# Mutating a Nanobody Against an SMP-30/Gluconolactonase/LRE-like Protein

Our target is an SMP-30/gluconolactonase/LRE-like region domain-containing protein from Armatimonadota.

Target sequence: MGFLFGPDIAPELPLVAKFKAEEAIQGVAVDRDFFYAIDNDAIGKYERNTGRKVGVFRSTPQVPLIHMDGGMAMGGKLYCSHSNFPETPMVSSVEIFDARTLQHIGSQSFGLDAGSLVWVDWHDDSWWVCFGHYNGKGGEPGKPNTMTSLVRYDRDWRKRGGYTFPTDVVARWDGMTASGGIWGPDNVLYVTSHHAPEFYIFRLPRSGSVLELQRIVKSPAEGQGLAIDPAHRRLFQIQRKERAVYEFDLAPLLRR

Starting nanobody, the first parent sequence: QVQLQESGGGLVQAGGSLRLSCAASGNISSIFRMGWYRQAPGKEREFVAGIYRSGSTYYADSVKGRFTISRDNAKNTVYLQMNSLKPEDTAVYYCAVSAYDYDDDDGLHRYWGQGTQVTVSS

In silico complex, binder last:
């Protein structure tokens, strides 16, 4: 059942490392050899095993990015969510960087009316894009945070469908939204809120448009972006208060 | 929150120079960019010059080649060096800082100084 009477709450994953990262404010992406800490206007690149900083992007007049959130690394590129949060009307894009050089190389605009773009991922030959909504500041009248949506696009960014989150889960987000997300192994989706000390595991519904909650997992990291490495062995989350990237052993959540 | 204090304005003859300063205090580590705007009597406030955290600068066309913006990271201070001043440069000059407030809404906010008068006589 994707609708629970009382949540199935799992204990924290084993913490295997912490890395200091100045840019660990909004999100994190990871590939085989590096992790990328994402701030509103900056991306820091770090060696995965040592935490040594090896590069940085910062906004310029030519690339004046103001509010990046969750992102992901794939095929030698970084794909970062971007918006005008907390301004309204909401305006959203995915900003694309060369992962080796951190040079900005492209932008995919979503314009108005979709919501505040908070993360993006690639899964099952599709783009998956989360558009956040807010009850208070940064929200639009008549669009409560229960309108937070996960939208599927094809390879050419054409809309193919969409899903919403169960209202019982959204009620835990203190008027905020699903500020991080990434597809994991076993065809399940890992989602964080803005600041709750937990993350959520969802499956696509067999029918309808409401994602099916599988589990709530406690975390010492308090929301924001997250990432799973290509080998599906480690989960990365940021801890904004410490300006740090936490690395967890994902094994306890994997199917047997 | 960020608080701003401008200084360096005054009277100067056409062709002269002035250097404006703006010291920022408060949550300095969250600053996105700093800059200067000006407002002449009866006119709208207009952009003059800006500098990003990266050090990249940008200028209004009317001041390019005459004005130079710079910053001192150790002092959290932005400067505007104004050379070859013209009577048209007469205005109140405002320091502006765009900064994030991570304790409130994670959003980008703009803060303004009180302004400093620059008067260029012919």
């Amino acid at each position: 059942m994707g609708f629970l009477f009382g949540p199935d709450i799992a204990p924290e994953l084993p913490l295997v490392a912490k890395f200091k990262a100045e840019e660990a404010i909004q999100g994190v992406a990871v590939d085989r050899d590096f992790f990328y800490a994402i701030d509103n206007d900056a991306i820091g690149k770090y060696e995965r095993n040592t935490g040594r900083k090896v590069g940085v992007f910062r906004s310029t007049p030519q690339v004046p990015l103001i509010h990046m959130d969750g992102g992901m690394a794939m095929g030698g590129k970084l794909y970062c969510s971007h918006s005008n949060f907390p301004e309204t009307p909401m305006v959203s894009s995915v900003e694309i960087f060369d992962a080796r050089t951190l040079q900005h190389i492209g932008s995919q605009s979503f314009g108005l009316d979709a919501g505040s773009l908070v993360w993006v991922d690639w899964h099952d030959d599709s783009w998956w894009v989360c558009f956040g909504h807010y009850n208070g500041k940064g929200g639009e009248p008549g669009k409560p945070n229960t309108m937070t949506s996960l939208v599927r696009y094809d390879r050419d960014w054409r809309k193919r469908g969409g899903y919403t989150f169960p209202t019982d889960v959204v009620a835990r987000w203190d008027g905020m939204t699903a500020s991080g997300g990434i597809w994991g192994p076993d065809n399940v989706l890992y989602v964080t809120s803005h600041h709750a000390p937990e993350f959520y595991i969802f499956r696509l519904p067999r029918s309808g448009s409401v994602l099916e909650l599988q589990r709530i997992v406690k975390s010492p990291a308090e929301g924001q972006g997250l990432a799973i490495d290509p080998a599906h062995r480690r989960l990365f989350q940021i801890q904004r208060k410490e300006r740090a990237v936490y690395e967890f052993d994902l094994a306890p959540l994997l199917r047997r | 929150q960020v608080q701003l204090q401008e200084s360096g304005g005054g009277l100067v003859q056409a062709g002269g120079s002035l250097r404006l300063s703006c010291a920022a205090s408060g949550n300095i580590s969250s600053i996105f960019r700093m800059g200067w705007y000006r407002q002449a009597p009866g006119k709208e406030r207009e952009f003059v010059a800006g500098i990003y955290r990266s050090g990249s600068t940008y200028y209004a066309d009317s001041v390019k080649g005459r004005f130079t913006i710079s910053r001192d990271n150790a002092k959290n201070t932005v400067y505007l060096q104004m050379n070859s001043l013209k009577p048209e440069d007469t205005a109140v000059y405002y320091c502006a800082v765009s900064a994030y407030d991570y304790d409130d809404d994670d959003g980008l906010h703009r803060y303004w100084g009180q302004g400093t008068q620059v008067t260029v006589s012919s």

Every structure and every outcome here is computed; nothing has been measured at the bench. Numbering simply runs along each chain as shown.

## F32Q/R53W

Provided F32Q/R53W is present, the binder's hold on the target is predicted to loosen badly. F32, in CDR1, packs against the target's D41, S59 and I66. R53, in CDR2, forms a salt bridge with the target's E22, although the target's R58, also positive, sits close by. With Q32 and W53 in place, the model can't settle on a reliable placement for either residue. Glutamine has no aromatic ring to lay against I66, which may contribute, but the two mutations come together and we can't divide the blame. The parent sequence stays as it is.

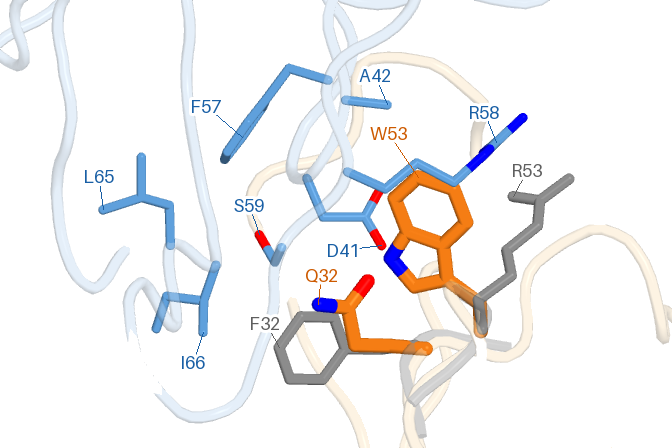
F32Q/R53W laid onto the earlier design's pose, with the old side chains gray, the new ones orange and the target's residues, including D41, R58, S59 and I66, blue. Each close-up shows one of several predicted models, with close polar atoms joined by dashes; the description keeps to bonds found in a majority of the models.

## F32Y

Binding-wise, the F32Y variant is improved, according to the prediction. This is the same CDR1 position, now changed alone. Y32 still packs on the target's D41 and I66, gives up S59, and adds hydrogen bonds to the backbone of the target's P64 and L65. Y100 loses its packing on I66 along the way. A likely reason for the gain is that tyrosine keeps the aromatic ring and adds a polar hydroxyl. F32Y is carried forward into the parent sequence.

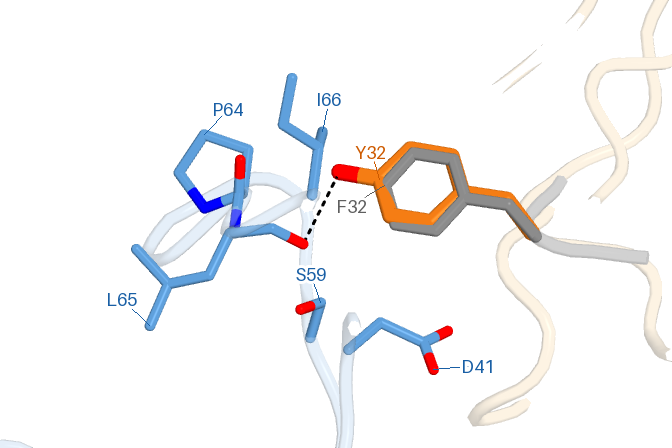
F32Y beside the target's D41, S59, P64, L65 and I66.

## S56D/H109Y

If you make S56D/H109Y in this binder, predicted binding to the target stays about where it was. S56, in CDR2, packs on the target's P61; D56 does the same and reaches T60 too. H109, in CDR3, only grazes the target's K137, whereas Y109 hydrogen-bonds to it. Nearby, Y100 packs on I66 again, Y102 hydrogen-bonds to D39, and D105 packs on F85. That is a longer list of contacts with no predicted gain, and the contacts don't tell us why. Neither mutation is kept.

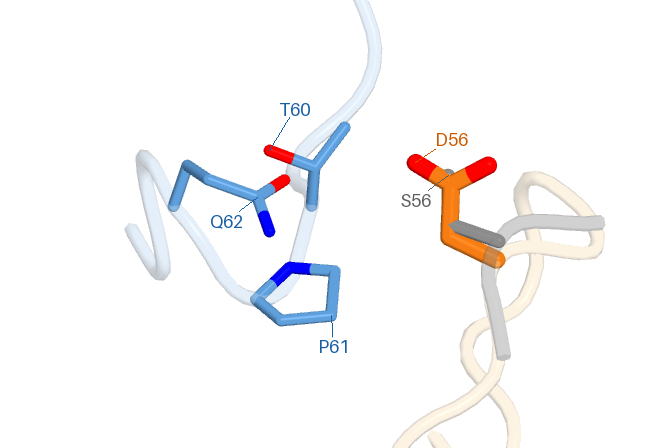
S56D beside the target's T60, P61 and Q62.

## Y100N/H109R

Provided Y100N/H109R is present, the binder's hold is expected to loosen dramatically. Y100, in CDR3, packs on the target's N40 and hydrogen-bonds to the backbone of I66. H109 still makes only marginal contact with K137. In the variant, neither N100 nor R109 has a position the model trusts. Asparagine is smaller and has no aromatic ring, so lost packing is a reasonable suspicion, though R109 may share the responsibility. The parent sequence is unchanged.

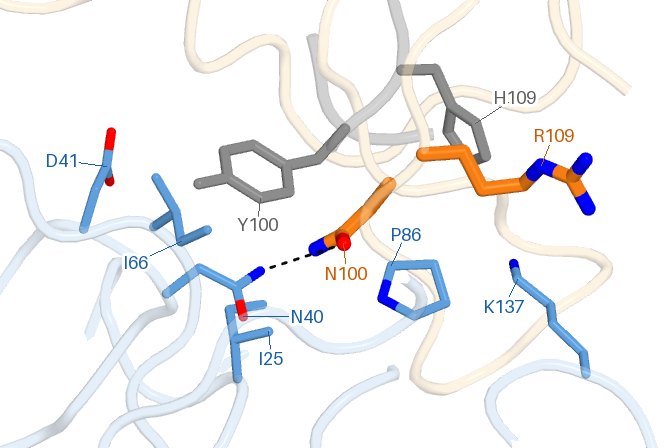
Y100N/H109R beside target residues including N40, D41, I66 and K137.

## Y100W/G107S

Binding-wise, the Y100W/G107S variant is improved, again as a prediction. W100 packs on the target's N40, D41 and I66, giving up tyrosine's hydrogen bond to the I66 backbone. G107, also in CDR3, hardly meets the target's F85 and P86; S107 packs on P86 and hydrogen-bonds to K137. Next door, D105 gains packing on I25 and a salt bridge with R243, while Y32 loses its hydrogen bond to the L65 backbone. Tryptophan's larger aromatic surface probably helps against I66, but this pair can't separate its effect from that of S107. Both mutations go into the parent sequence.

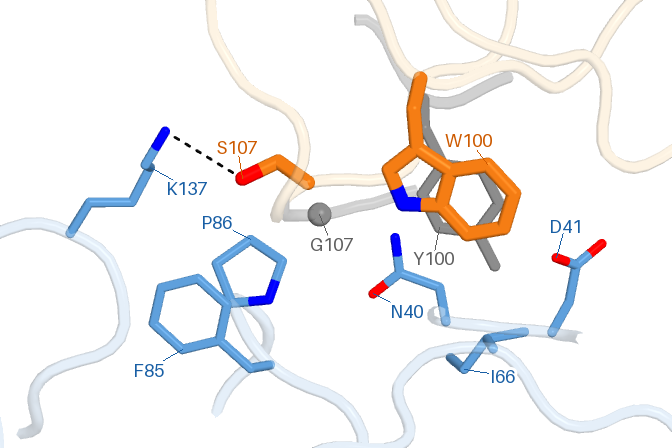
Y100W/G107S beside the target's N40, D41, I66, F85, P86 and K137.

## S54G/D105L

If you make S54G/D105L in this binder, predicted binding to the target goes up. On paper, we lose polar contacts. S54, in CDR2, hydrogen-bonds to the backbone of the target's S59, and G54 merely skirts R58. D105, in CDR3, has a salt bridge with R243 that L105 cannot make. What L105 keeps is the packing on the target's I25 and R240, plus its own backbone hydrogen bond to N40. Elsewhere, R53 no longer packs on R58, and S107 loses its hydrogen bond to K137. Perhaps a nonpolar side chain simply suits I25 better, though S54G may matter too. Both mutations are carried forward.

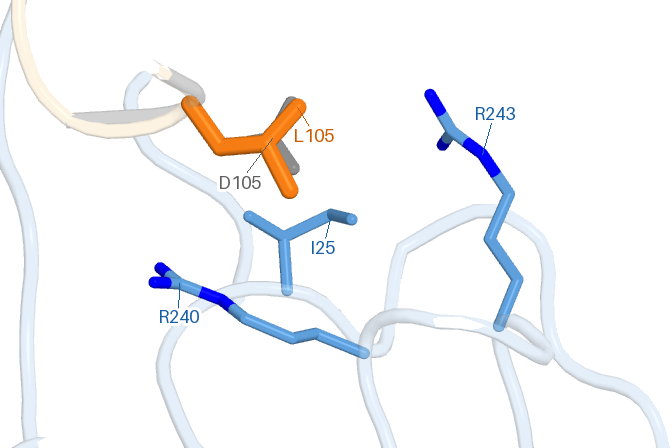
D105L beside the target's I25, R240 and R243.

## D104P

Provided D104P is present, the binder's hold is predicted to loosen severely. D104, in CDR3, forms a salt bridge with the target's K137; P104 has only slight contact with M176 and H194. Neighboring L105 loses its packing on I25 and R240 and its backbone hydrogen bond to N40. There are gains, with W100 bonding to the I66 backbone and Y102 reaching I25 and D39, but they don't rescue the prediction. This mutation stands alone, so the drop belongs to it, and losing the negative charge opposite K137 is a plausible cause. The parent sequence keeps D104.

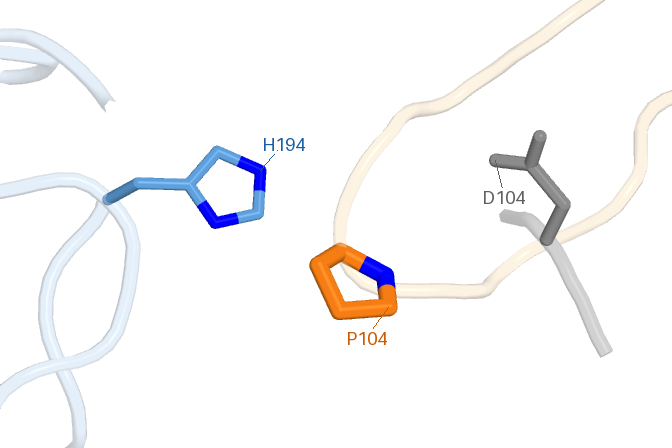
D104P, with the old binder laid onto the new pose, beside the target's H194.

## S98D/L105D

Binding-wise, the S98D/L105D variant is heavily impaired in the prediction. Position 98, in CDR3, has no steady contact with the target before or after. At 105, leucine's packing on I25 and R240 and its backbone bond to N40 give way to a salt bridge with K137. But D104 loses its own salt bridge with K137, S29 its side-chain bond to R243, and D106 its bond to Q26. It looks as if one acid replaces another at K137 while the nonpolar contact with I25 disappears. S98D's share remains unknown, and neither mutation is kept.

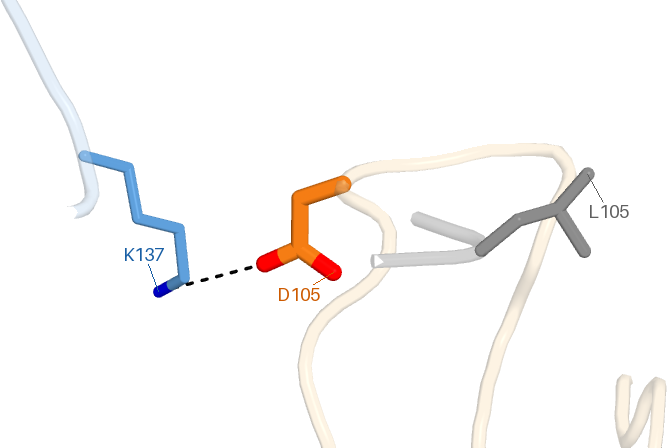
L105D, with the old binder laid onto the new pose, beside the target's K137.

## S56Y/L105T

If you make S56Y/L105T in this binder, predicted binding to the target goes down. Y56 packs on the target's T60 and P61, just as S56 does. T105 keeps the backbone hydrogen bond to N40 and adds one from its side chain to R240, but its packing on I25 and R240 is gone. Threonine is smaller and more polar than leucine, which may explain the loss, although S56Y isn't cleared. The parent sequence stays put.

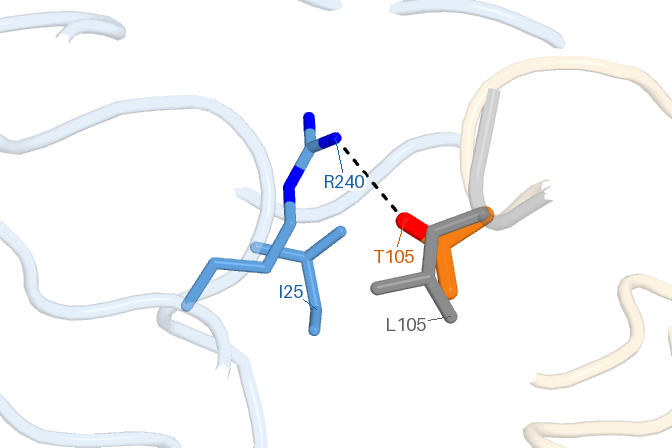
L105T beside the target's I25 and R240.

## S29P/Y32D

Provided S29P/Y32D is present, the binder's hold is expected to loosen drastically. Both positions are in CDR1. S29 hydrogen-bonds to the target's R243 through both backbone and side chain, while Y32 packs on D41 and I66 and bonds to the backbone of P64 and L65. The model places neither replacement with any certainty. D32 has no aromatic ring and brings a negative charge toward the target's own D41, a likely handicap, but S29P could be equally to blame. Neither is carried forward.

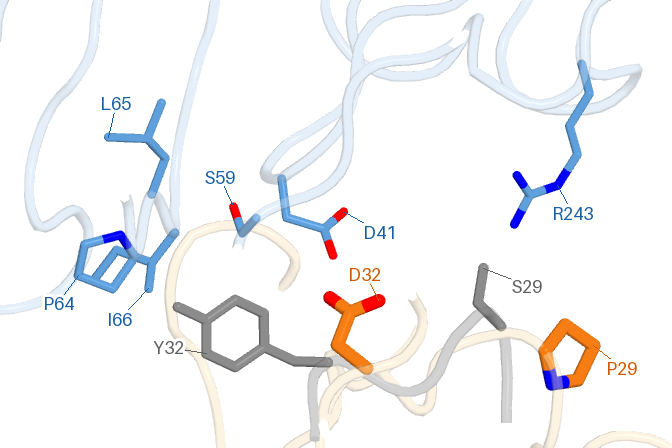
S29P/Y32D laid onto the earlier design's pose, near target residues including D41, P64, L65, I66 and R243.

## T57P

Binding-wise, the T57P variant is essentially unchanged, by prediction. T57, in CDR2, brushes the target's P61, and P57 does no more. With so little contact at stake, a small effect is unsurprising. The parent sequence keeps its threonine.

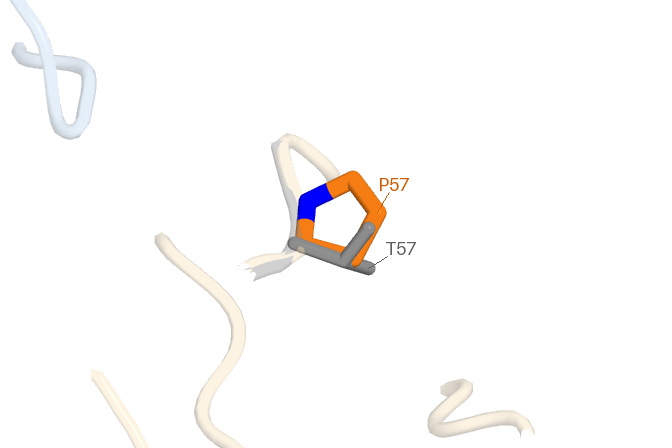
T57P, with no target residue close enough to be drawn.

## W100R

If you make W100R in this binder, predicted binding to the target goes down. W100 packs on the target's N40, D41 and I66. R100 packs only on N40 and hydrogen-bonds to the backbone of I66. Here the mutation is alone, so the comparison is clean: the likely cost is the broad aromatic surface against I66. Tryptophan stays in the parent sequence.

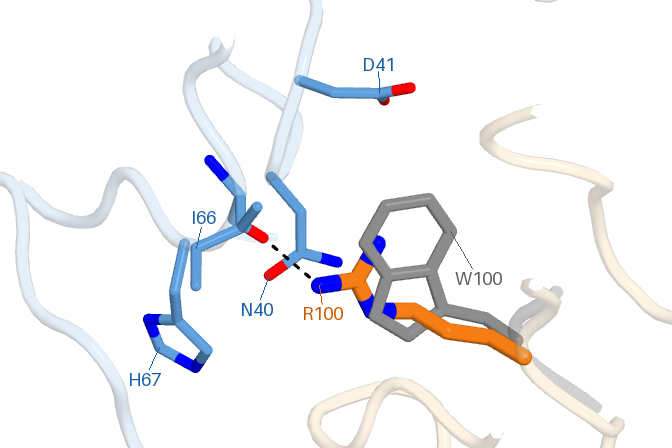
W100R beside the target's N40, D41, I66 and H67.

## R53I/L105W

Provided R53I/L105W is present, the binder's hold is predicted to loosen greatly. I53 can't form R53's salt bridge with the target's E22, and W105 replaces a leucine that packs on I25 and R240. The model gives no dependable position for either new side chain. Tryptophan may be too bulky for the space leucine fills, but the paired mutations leave that unproven. The parent sequence is unchanged.

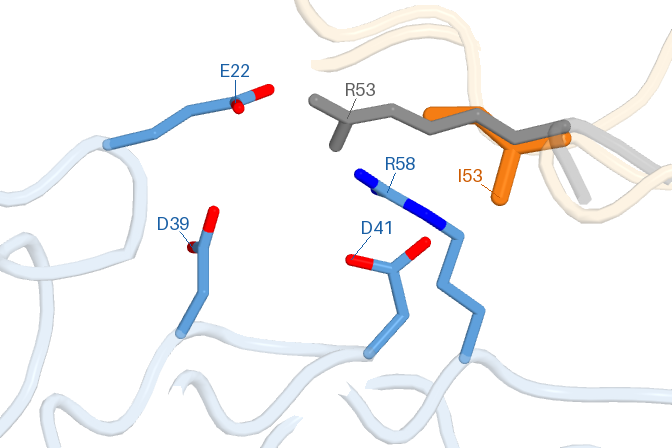
R53I laid onto the earlier design's pose, beside the target's E22, D39, D41 and R58.

## Y32R/L105S

Binding-wise, the Y32R/L105S variant is strongly impaired in the prediction. R32 gains a salt bridge with the target's D41 and keeps the hydrogen bonds to the backbone of P64 and L65, but no longer packs on I66. S105 leaves I25, R240 and N40 for F85 and K137. D106 also loses its bonds to H67 and H194. Both positions trade nonpolar surface for polarity, which probably hurts, in shares we can't assign. Neither mutation is kept.

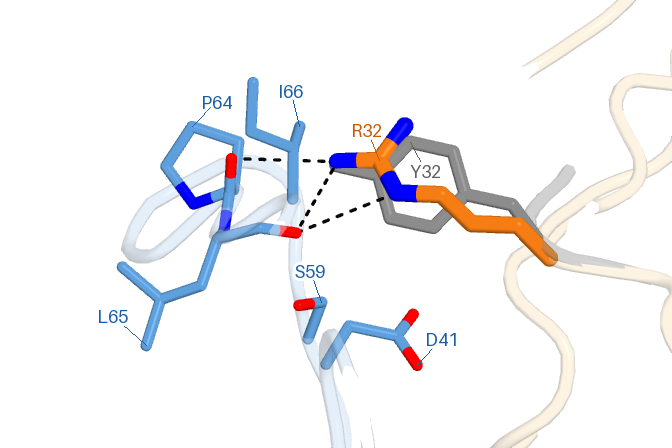
Y32R beside the target's D41, S59, P64, L65 and I66.

## Y32W/R53G

If you make Y32W/R53G in this binder, predicted binding to the target stays roughly put. W32 packs on the target's D41, P64 and I66 and bonds to the L65 backbone, losing the bond to P64. G53 gives up the salt bridge with E22 and just touches R58, while Y52 gains packing on P64. Perhaps the aromatic ring at 32 offsets the lost charge pair, but the two effects could be hiding each other. The parent sequence stands.

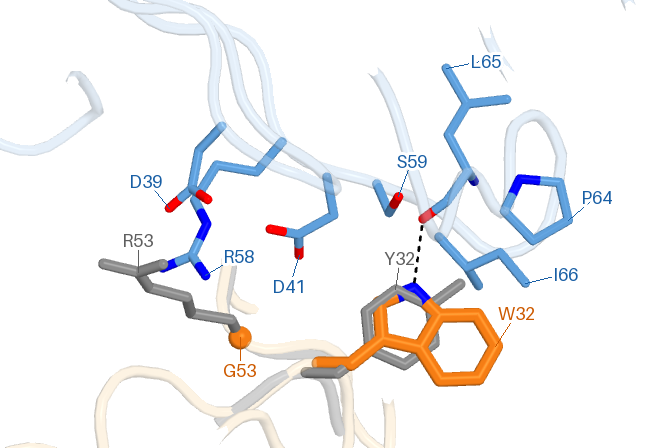
Y32W/R53G beside target residues including D41, R58, P64, L65 and I66.

## The resulting design

The overall best is the parent sequence as it now stands, carrying F32Y, S54G, Y100W, D105L and G107S. It is predicted to bind far better than the starting nanobody.

Final sequence: QVQLQESGGGLVQAGGSLRLSCAASGNISSIYRMGWYRQAPGKEREFVAGIYRGGSTYYADSVKGRFTISRDNAKNTVYLQMNSLKPEDTAVYYCAVSAWDYDDLDSLHRYWGQGTQVTVSS

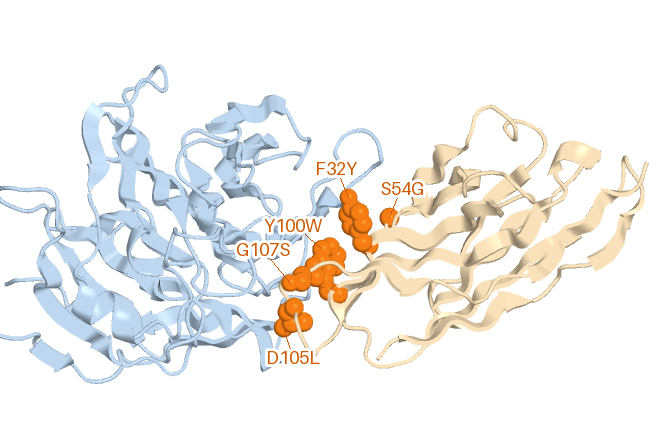
The whole final complex, target pale blue and binder pale orange, with the side chains that differ from the start as orange spheres.

## What this target wants from a binder

The predictions favor an aromatic side chain at 32, against the target's D41 and I66. Tyrosine is the clear choice; tryptophan holds level alongside R53G, while glutamine, aspartate and arginine all appear in variants that fall far, each with a partner mutation.

At 100, they favor tryptophan over arginine, and that test is clean. Its advantage over tyrosine is less certain, because G107S arrives with it.

At 104, keep the acid facing K137 and avoid proline. At 105, leucine looks best against I25 and R240: aspartate, threonine, serine and tryptophan all sit in weaker variants, though never alone. D106 is never mutated, but its contacts with Q26, H67, H194 and R240 argue for leaving it in place.

CDR2 seems more forgiving. T57P changes little, and so does S56D alongside H109Y. R53's salt bridge with E22 looks useful but perhaps not essential, since glycine is tolerated when W32 is present.

The broader lesson is not to count contacts. Here, new polar bonds often fail to make up for lost nonpolar packing, at least in the predictions.